Tuning a minibinder against an archaeal iron-molybdenum cofactor protein

The target is the dinitrogenase iron-molybdenum cofactor protein from a Thermoprotei archaeon.

Target sequence: MPRVAVPSKDSSGLESTIEEHFGRAKYFTLIEIEDNRISSVEVVENPLKEHFPGELPRFLKKLGVEVVVVERIGPRAKSFFESLNIKVLEGHRGRVKEIIEKLLESGILI

Starting minibinder: MSEEEREARRRIEELFDRLHRLLDIYFRLKDQEEGGKVSPEVGRQRRKELRKALREVRRRLEEIYEKAVLTPEDRDRIIRRLENIEIIEKMAQ

Here is the predicted structure of the unmutated complex.
Amino acid sequence: MPRVAVPSKDSSGLESTIEEHFGRAKYFTLIEIEDNRISSVEVVENPLKEHFPGELPRFLKKLGVEVVVVERIGPRAKSFFESLNIKVLEGHRGRVKEIIEKLLESGILI
Amino acid sequence: MSEEEREARRRIEELFDRLHRLLDIYFRLKDQEEGGKVSPEVGRQRRKELRKALREVRRRLEEIYEKAVLTPEDRDRIIRRLENIEIIEKMAQ
């Protein structure tokens, strides 16, 4: 079952708000999905003081991320995620918890 | 920071800038291919040239990593760029 990353404005996990632009995220909320339910939540700080295109996708891949959920993402970052076999779900807004709950209801995270 | 470390930093930053320009070239080529603005044969040849240039940047960064006097920060920067080059080379296949 997938590990999902959501770029987040702060470290409050499910209570955080999605960061509107993937590349500006200071935090990532990492959500483990098991049996179409949230099984764990972890928050990591973006470790990159400077970053070159592709470094953030590589970082998330090393953390075992299989799905990234974003509001907006540039086509270059998407290409890196595709190369790393990470699914990108675009156009999501608001609270992390509500975003994940909608995705679970839709069945897209199975 | 020593003079040797400053000289090495200037060399790797030049290569990082070149890597950035190669990545811009890759994405412009990708757009041209998807838009049908280059033939498949031209696209393949330009990808081959791009991969050659990426391998040259990788080789030069590896040489600096092995031989130059580097700060710990610059050693880490090189490693991250080498990992990124690996991904870009795969994308440009």
């Amino acid at each position: 079952m997938p590990r999902v990353a959501v770029p987040s404005k702060d470290s409050s996990g499910l209570e955080s708000t999605i960061e509107e632009h993937f590349g500006r995220a200071k935090y990532f909320t990492l959500i483990e999905i098991e049996d179409n339910r949230i099984s764990s939540v972890e928050v990591v700080e973006n470790p990159l003081k400077e970053h070159f295109p592709g470094e953030l996708p590589r970082f998330l891949k090393k953390l075992g991320v299989e799905v990234v959920v974003v509001e907006r993402i540039g086509p270059r970052a998407k290409s890196f995620f595709e190369s790393l076999n990470i699914k990108v779900l675009e156009g999501h807004r608001g609270r992390v918890k509500e975003i994940i709950e909608k995705l679970l209801e839709s069945g897209i995270l199975i | 920071m020593s003079e040797e470390e400053r000289e090495a930093r200037r060399r790797i930053e030049e290569l990082f800038d070149r890597l950035h320009r190669l990545l811009d070239i890759y994405f412009r080529l990708k757009d041209q291919e998807e838009g049908g603005k280059v033939s498949p044969e031209v696209g393949r040849q330009r990808r081959k040239e791009l991969r050659k240039a990426l391998r040259e940047v990788r080789r030069r960064l590896e040489e600096i990593y092995e031989k130059a006097v580097l700060t710990p920060e610059d050693r880490d920067r090189i490693i991250r760029r080498l990992e990124n080059i690996e991904i870009i080379e795969k994308m440009a296949q």

All structures and binding effects here are predictions from computer-modelled interfaces, not measurements.

The first candidate is Phe27Gln, and the predicted takeaway is that binding deteriorates sharply. Phe27, on the binder's first helix, lies against the target's Arg76, Ser79 and Phe80. With glutamine there, no reliable bound structure emerges. A polar amide is probably a poor substitute for a broad, nonpolar ring on this patch.

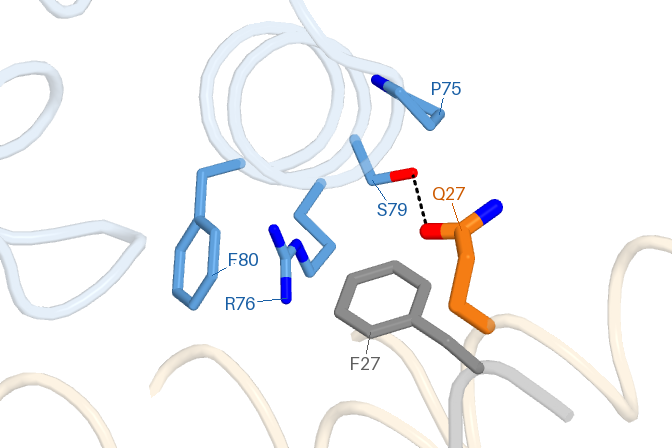
Phe27Gln beside the target's Pro75, Arg76, Ser79 and Phe80, with the old side chain gray, the new one orange and the target's residues blue. Dashes in these pictures mark polar contacts in a single prediction; the description keeps to bonds found in a majority of the models.

Against the working design, the Asn84Leu candidate wins on predicted affinity. Asn84, on the binder's third helix, touches the target's Phe52 and hydrogen bonds to the backbone of Pro53. Leucine gives up that bond but nestles against the target's Phe52, Gly54 and Phe80. Nonpolar packing among aromatic rings appears to be worth more. Leu84 joins the working design.

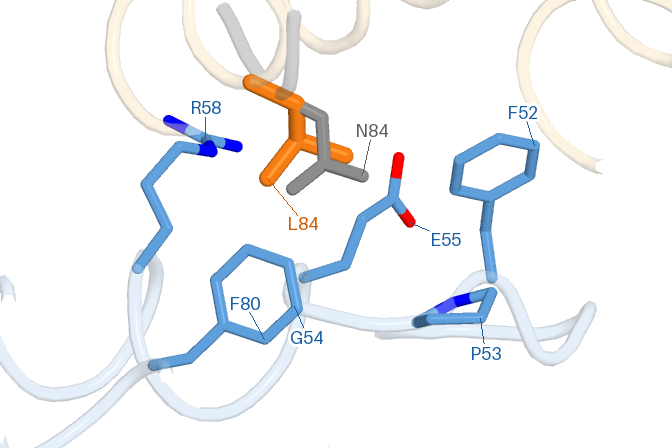
Asn84Leu with the target's Phe52, Pro53, Gly54, Glu55, Arg58 and Phe80.

Should the binder carry Phe27Gln + Ile87His, its predicted affinity falls steeply. Ile87 normally rests on the target's Arg58, Phe80 and Leu84, but this candidate cannot be placed on the target with confidence. Phe27Gln had the same effect alone, so we learn little about the histidine.

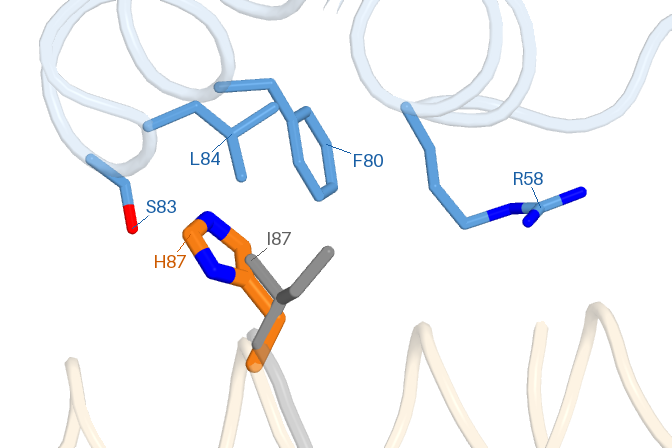
Ile87His, with the variant laid onto the earlier design's pose, near the target's Arg58, Phe80, Ser83 and Leu84.

His20Arg + Leu23Ile is predicted to be favorable for binding. Both sit on the first helix. His20 leans on the target's Phe52 and Pro53, whereas arginine keeps Phe52, forms a salt bridge with Glu50 and hydrogen bonds to the backbone of His51. Ile23 retains leucine's contact with the target's Pro53 but loses Phe80. A long, positive side chain plausibly suits this acidic loop, though the credit can't be divided between the mutations. Both are carried forward.

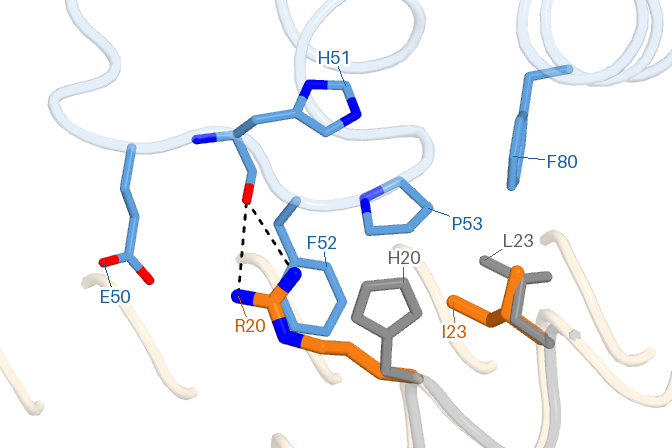
His20Arg + Leu23Ile with the target's Glu50, His51, Phe52, Pro53 and Phe80.

For Arg20Lys + Arg81Glu, the computed verdict is that binding deteriorates. Lys20 still touches the target's Phe52 but loses the bonds to Glu50 and His51. Arg81, on the third helix, lies on the target's Phe52 and pairs with Glu55, while glutamate holds no lasting contact. Putting a negative charge near Glu55 is a likely cost, although this candidate alone can't establish that.

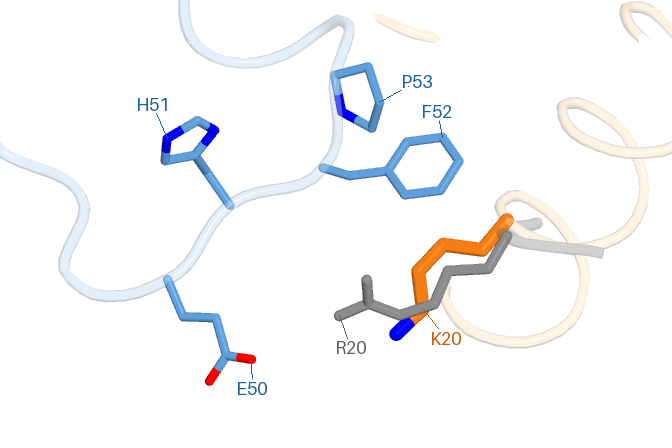
Arg20Lys with the target's Glu50, His51, Phe52 and Pro53.

The Arg77Glu candidate loses to the working design on modelled affinity. Arg77, on the third helix, only grazes the target's Glu50, and glutamate drops even that. Elsewhere, the binder's Arg20 loses its hydrogen bond to His51, and its Arg80 stops resting on the target's Leu48 and Glu55. Charge may matter near this acidic loop even without close contact.

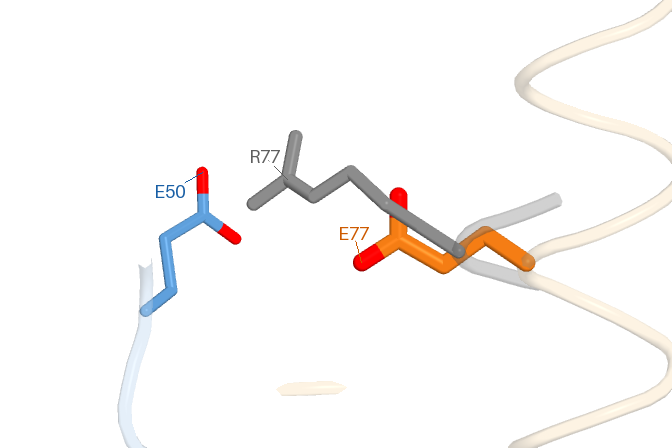
Arg77Glu and the target's Glu50.

With Leu84Met, affinity is expected to hold steady. In the working design, the binder's Leu84 now sits against the target's Phe52, Gly54, Glu55 and Arg58. Methionine covers much the same ground, trading Arg58 for the target's Phe80. Either nonpolar side chain seems to fill the space, and leucine stays.

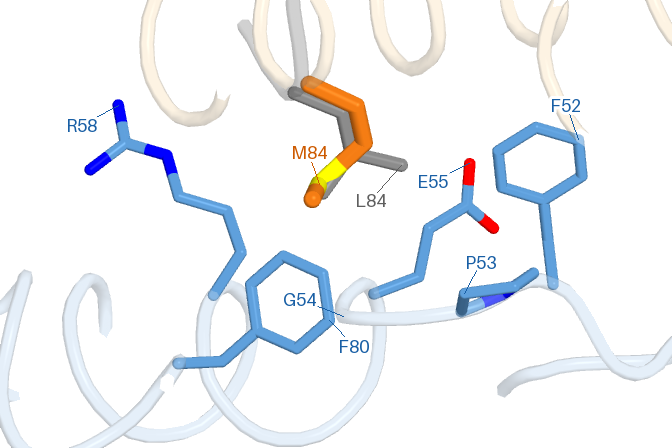
Leu84Met with the target's Phe52, Pro53, Gly54, Glu55, Arg58 and Phe80.

Arg81Val is unfavorable for predicted binding. Valine still touches the target's Phe52 but cannot form arginine's salt bridge with Glu55. The binder's Arg80 and Leu84 also stop packing against Glu55. This suggests that position 81 needs reach and charge as well as a nonpolar surface.

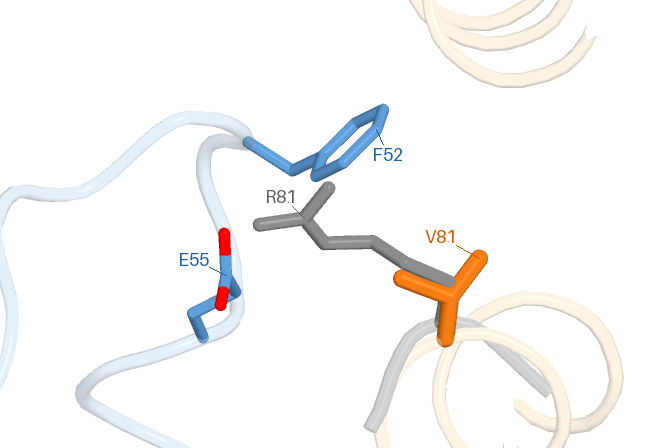
Arg81Val with the target's Phe52 and Glu55.

Here's the takeaway for Phe27Trp + Arg80Val: predicted binding deteriorates badly. Tryptophan meets the same target residues as phenylalanine, namely Arg76, Ser79 and Phe80. On the binder's third helix, Val80 touches the target's Glu55 and Arg58 but gives up arginine's salt bridge to Glu55 and its contact with Leu48. The missing charge is the more visible loss, but the bulkier ring could also be responsible.

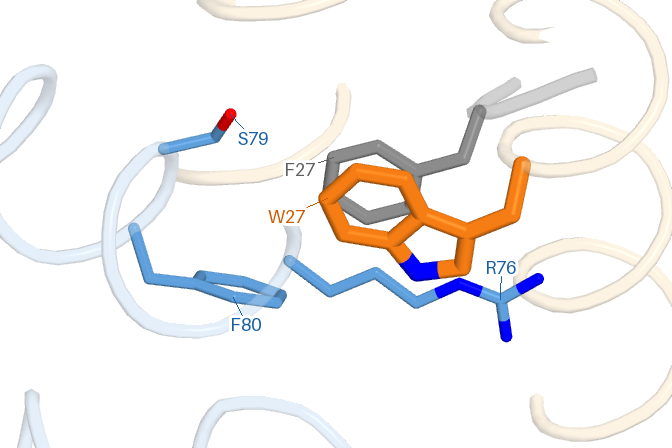
Phe27Trp with the target's Arg76, Ser79 and Phe80.

Set against the working design, Arg81Tyr loses on predicted affinity by a wide margin. A ring might seem a natural partner for the target's Phe52, yet tyrosine loses that contact and merely brushes Glu55, with no salt bridge. The binder's Arg20 also lets go of the His51 backbone. A stiff, neutral side chain apparently does neither of arginine's jobs.

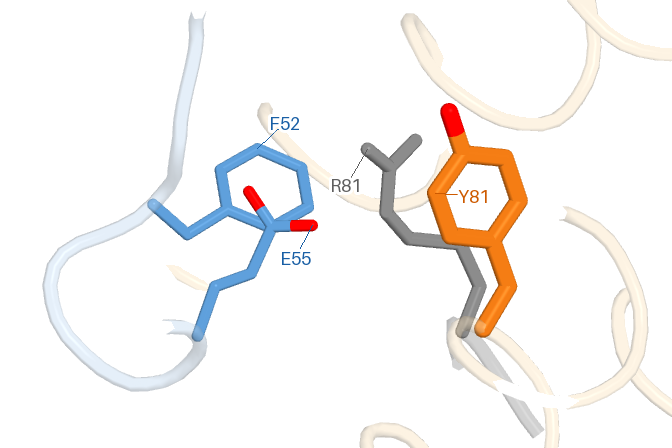
Arg81Tyr with the target's Phe52 and Glu55.

If the binder carries Glu83Trp + Ile88Leu, its affinity is expected to fall. Glu83, on the third helix, forms salt bridges with the target's Arg58 and Lys62. Tryptophan still lies against Arg58 but cannot pair with either charge. Leu88 touches the target's Phe80 just as isoleucine does, which makes the lost salt bridges the likelier cause.

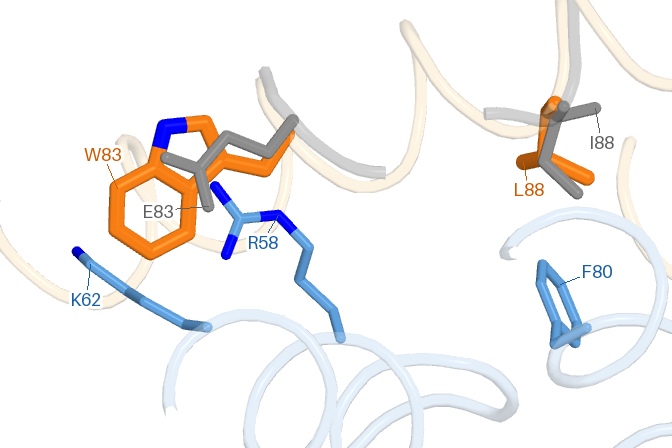
Glu83Trp + Ile88Leu with the target's Arg58, Lys62 and Phe80.

Phe16Ser + Leu84Pro is computed to be unfavorable for binding. Position 16, on the first helix, only skims the target's Phe52 with either side chain. Pro84 keeps Phe52 and Glu55 but loses Gly54 and Arg58, and the binder's Glu83 no longer forms its salt bridge with Arg58. Proline tends to distort helices, which could explain this, though the serine may contribute too.

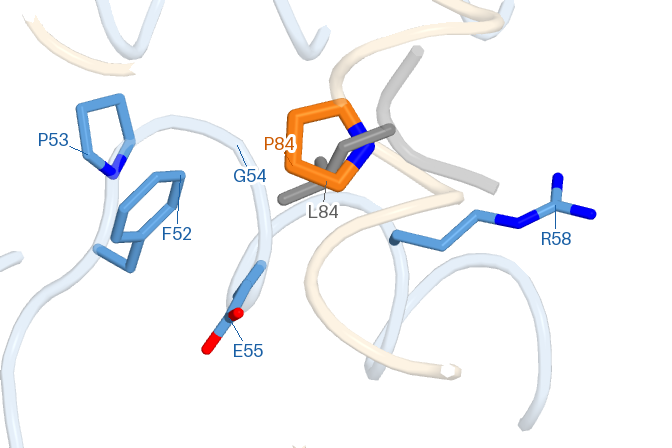
Leu84Pro with the target's Phe52, Pro53, Gly54, Glu55 and Arg58.

The prediction for Arg20Glu is that binding deteriorates. Glutamate stays against the target's Phe52 but loses the salt bridge to Glu50 and the hydrogen bond to His51. As at position 77, an acidic side chain seems unwelcome beside a loop that is already negative.

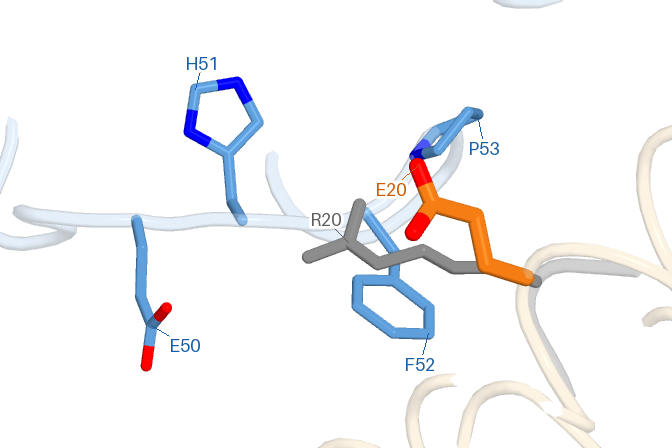
Arg20Glu with the target's Glu50, His51, Phe52 and Pro53.

Compared with the working design, Ile88Leu alone ties on predicted affinity. Both side chains rest on the target's Phe80, so their different branching seems unimportant. This points to Glu83Trp as the source of the earlier pair's decline. Ile88 stays.

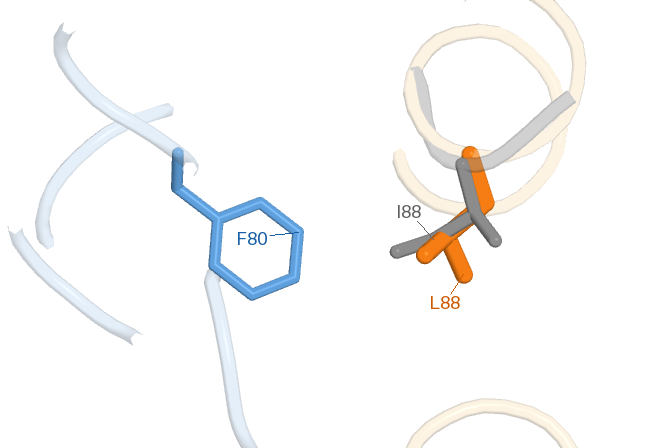
Ile88Leu and the target's Phe80.

Should the binder carry Arg20Ala + Arg81Gln, its modelled affinity drops a long way. Both new residues still touch the target's Phe52, and Gln81 even hydrogen bonds to Glu55. However, the salt bridges these positions made to Glu50 and Glu55 are gone, as is the bond to His51. Removing both positive charges from beside this acidic stretch is the likely problem, though each mutation's share is unknown.

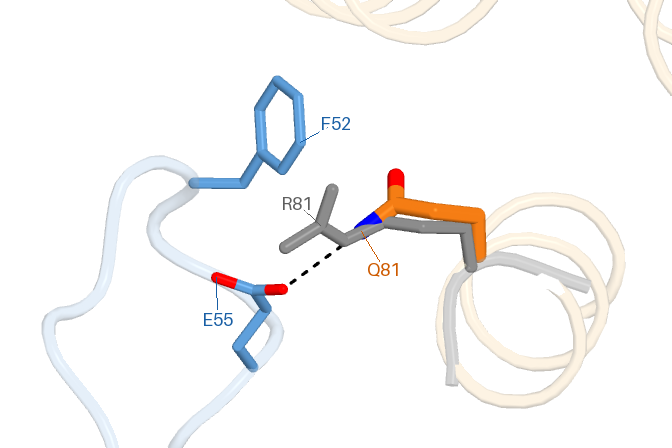
Arg81Gln with the target's Phe52 and Glu55.

Arg20Lys by itself is neutral for predicted binding. Lysine lies on the target's Phe52 and Pro53, without arginine's bonds to Glu50 and His51. Those bonds therefore look dispensable when a long, positive side chain remains. The result also implicates Arg81Glu in the decline of Arg20Lys + Arg81Glu. The working design keeps Arg20.

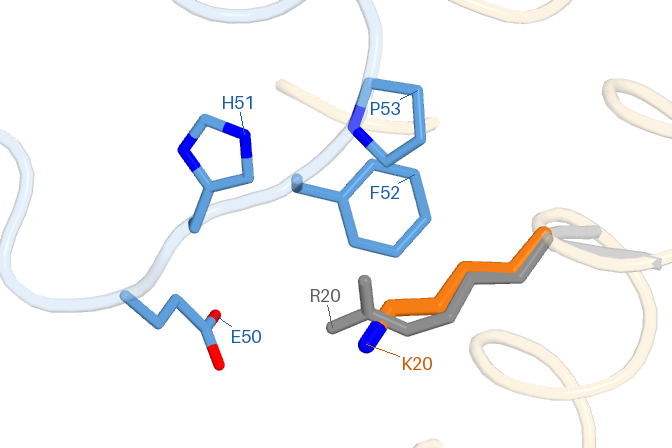
Arg20Lys with the target's Glu50, His51, Phe52 and Pro53.

For Arg81Val + Lys90Leu, the takeaway is that predicted binding deteriorates. Valine again keeps the target's Phe52 and forfeits the salt bridge with Glu55. Position 90, near the end of the third helix, has no persistent contact as lysine or leucine. The outcome resembles Arg81Val alone, with no sign of rescue.

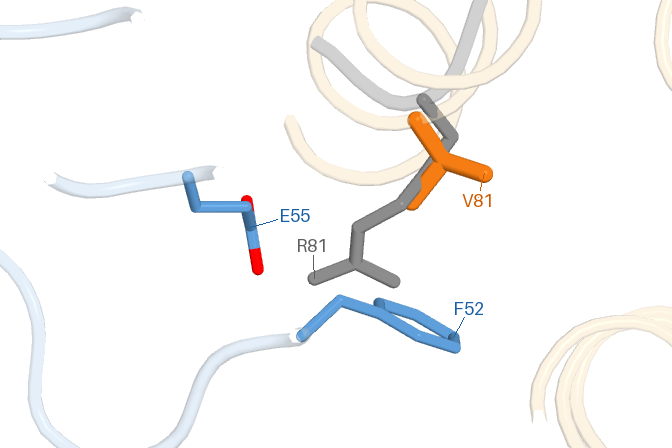
Arg81Val with the target's Phe52 and Glu55.

Against the working design, Phe27Met loses heavily on computed affinity. Methionine reaches the target's Ser79 and Phe80 but not Arg76, and the binder's Met91 slips off Ser79. Being nonpolar is apparently not enough here. A flat ring may be needed to span the patch and lie against the arginine.

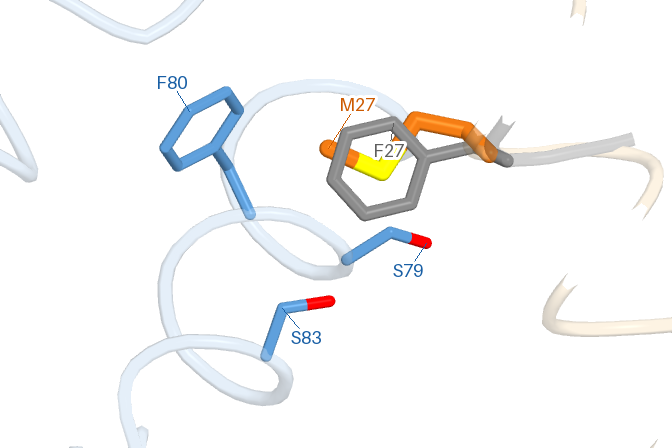
Phe27Met, with the old binder laid onto the new pose, near the target's Ser79, Phe80 and Ser83.

Give the binder Lys90Leu alone, and its predicted affinity holds steady. Neither side chain keeps a contact with the target, so the swap has little to act on. Lys90 stays.

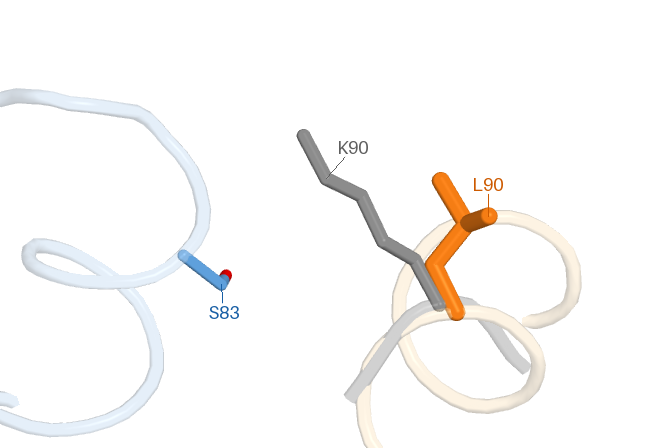
Lys90Leu and the target's Ser83.

The best design overall carries His20Arg + Leu23Ile + Asn84Leu. Its predicted binding is far better than that of the starting design, and its interface is modelled with confidence.

Final sequence: MSEEEREARRRIEELFDRLRRLIDIYFRLKDQEEGGKVSPEVGRQRRKELRKALREVRRRLEEIYEKAVLTPEDRDRIIRRLELIEIIEKMAQ

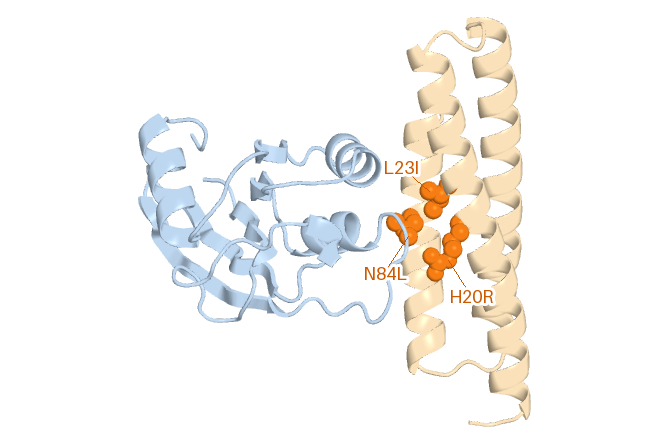
The whole final complex, with the target pale blue, the binder pale orange and the side chains that differ from the start shown as orange spheres.

The predictions favor a binder that covers the target's Phe52 and Phe80 with nonpolar side chains and matches the charges around them. Binder position 27 does best as phenylalanine, lying across the target's Arg76, Ser79 and Phe80. Position 84 suits leucine or methionine, and position 88 takes isoleucine or leucine. The binder's Leu19, Ile23, Ile87 and Met91 complete this surface, though none was tested alone.

Facing the target's Glu50 and Glu55, the predictions favor positive residues: arginine at binder position 81, arginine or lysine at 20, and arginine at 77 and probably 80. Facing the target's Arg58 and Lys62, they favor glutamate at binder position 83. The binder's Asp24 similarly pairs with the target's Arg76, but was never varied.

The changes to avoid, by these predictions, are glutamate at binder positions 20, 77 or 81, neutral replacements for Arg81, glutamine or methionine in place of Phe27, and probably tryptophan at 83 or proline at 84.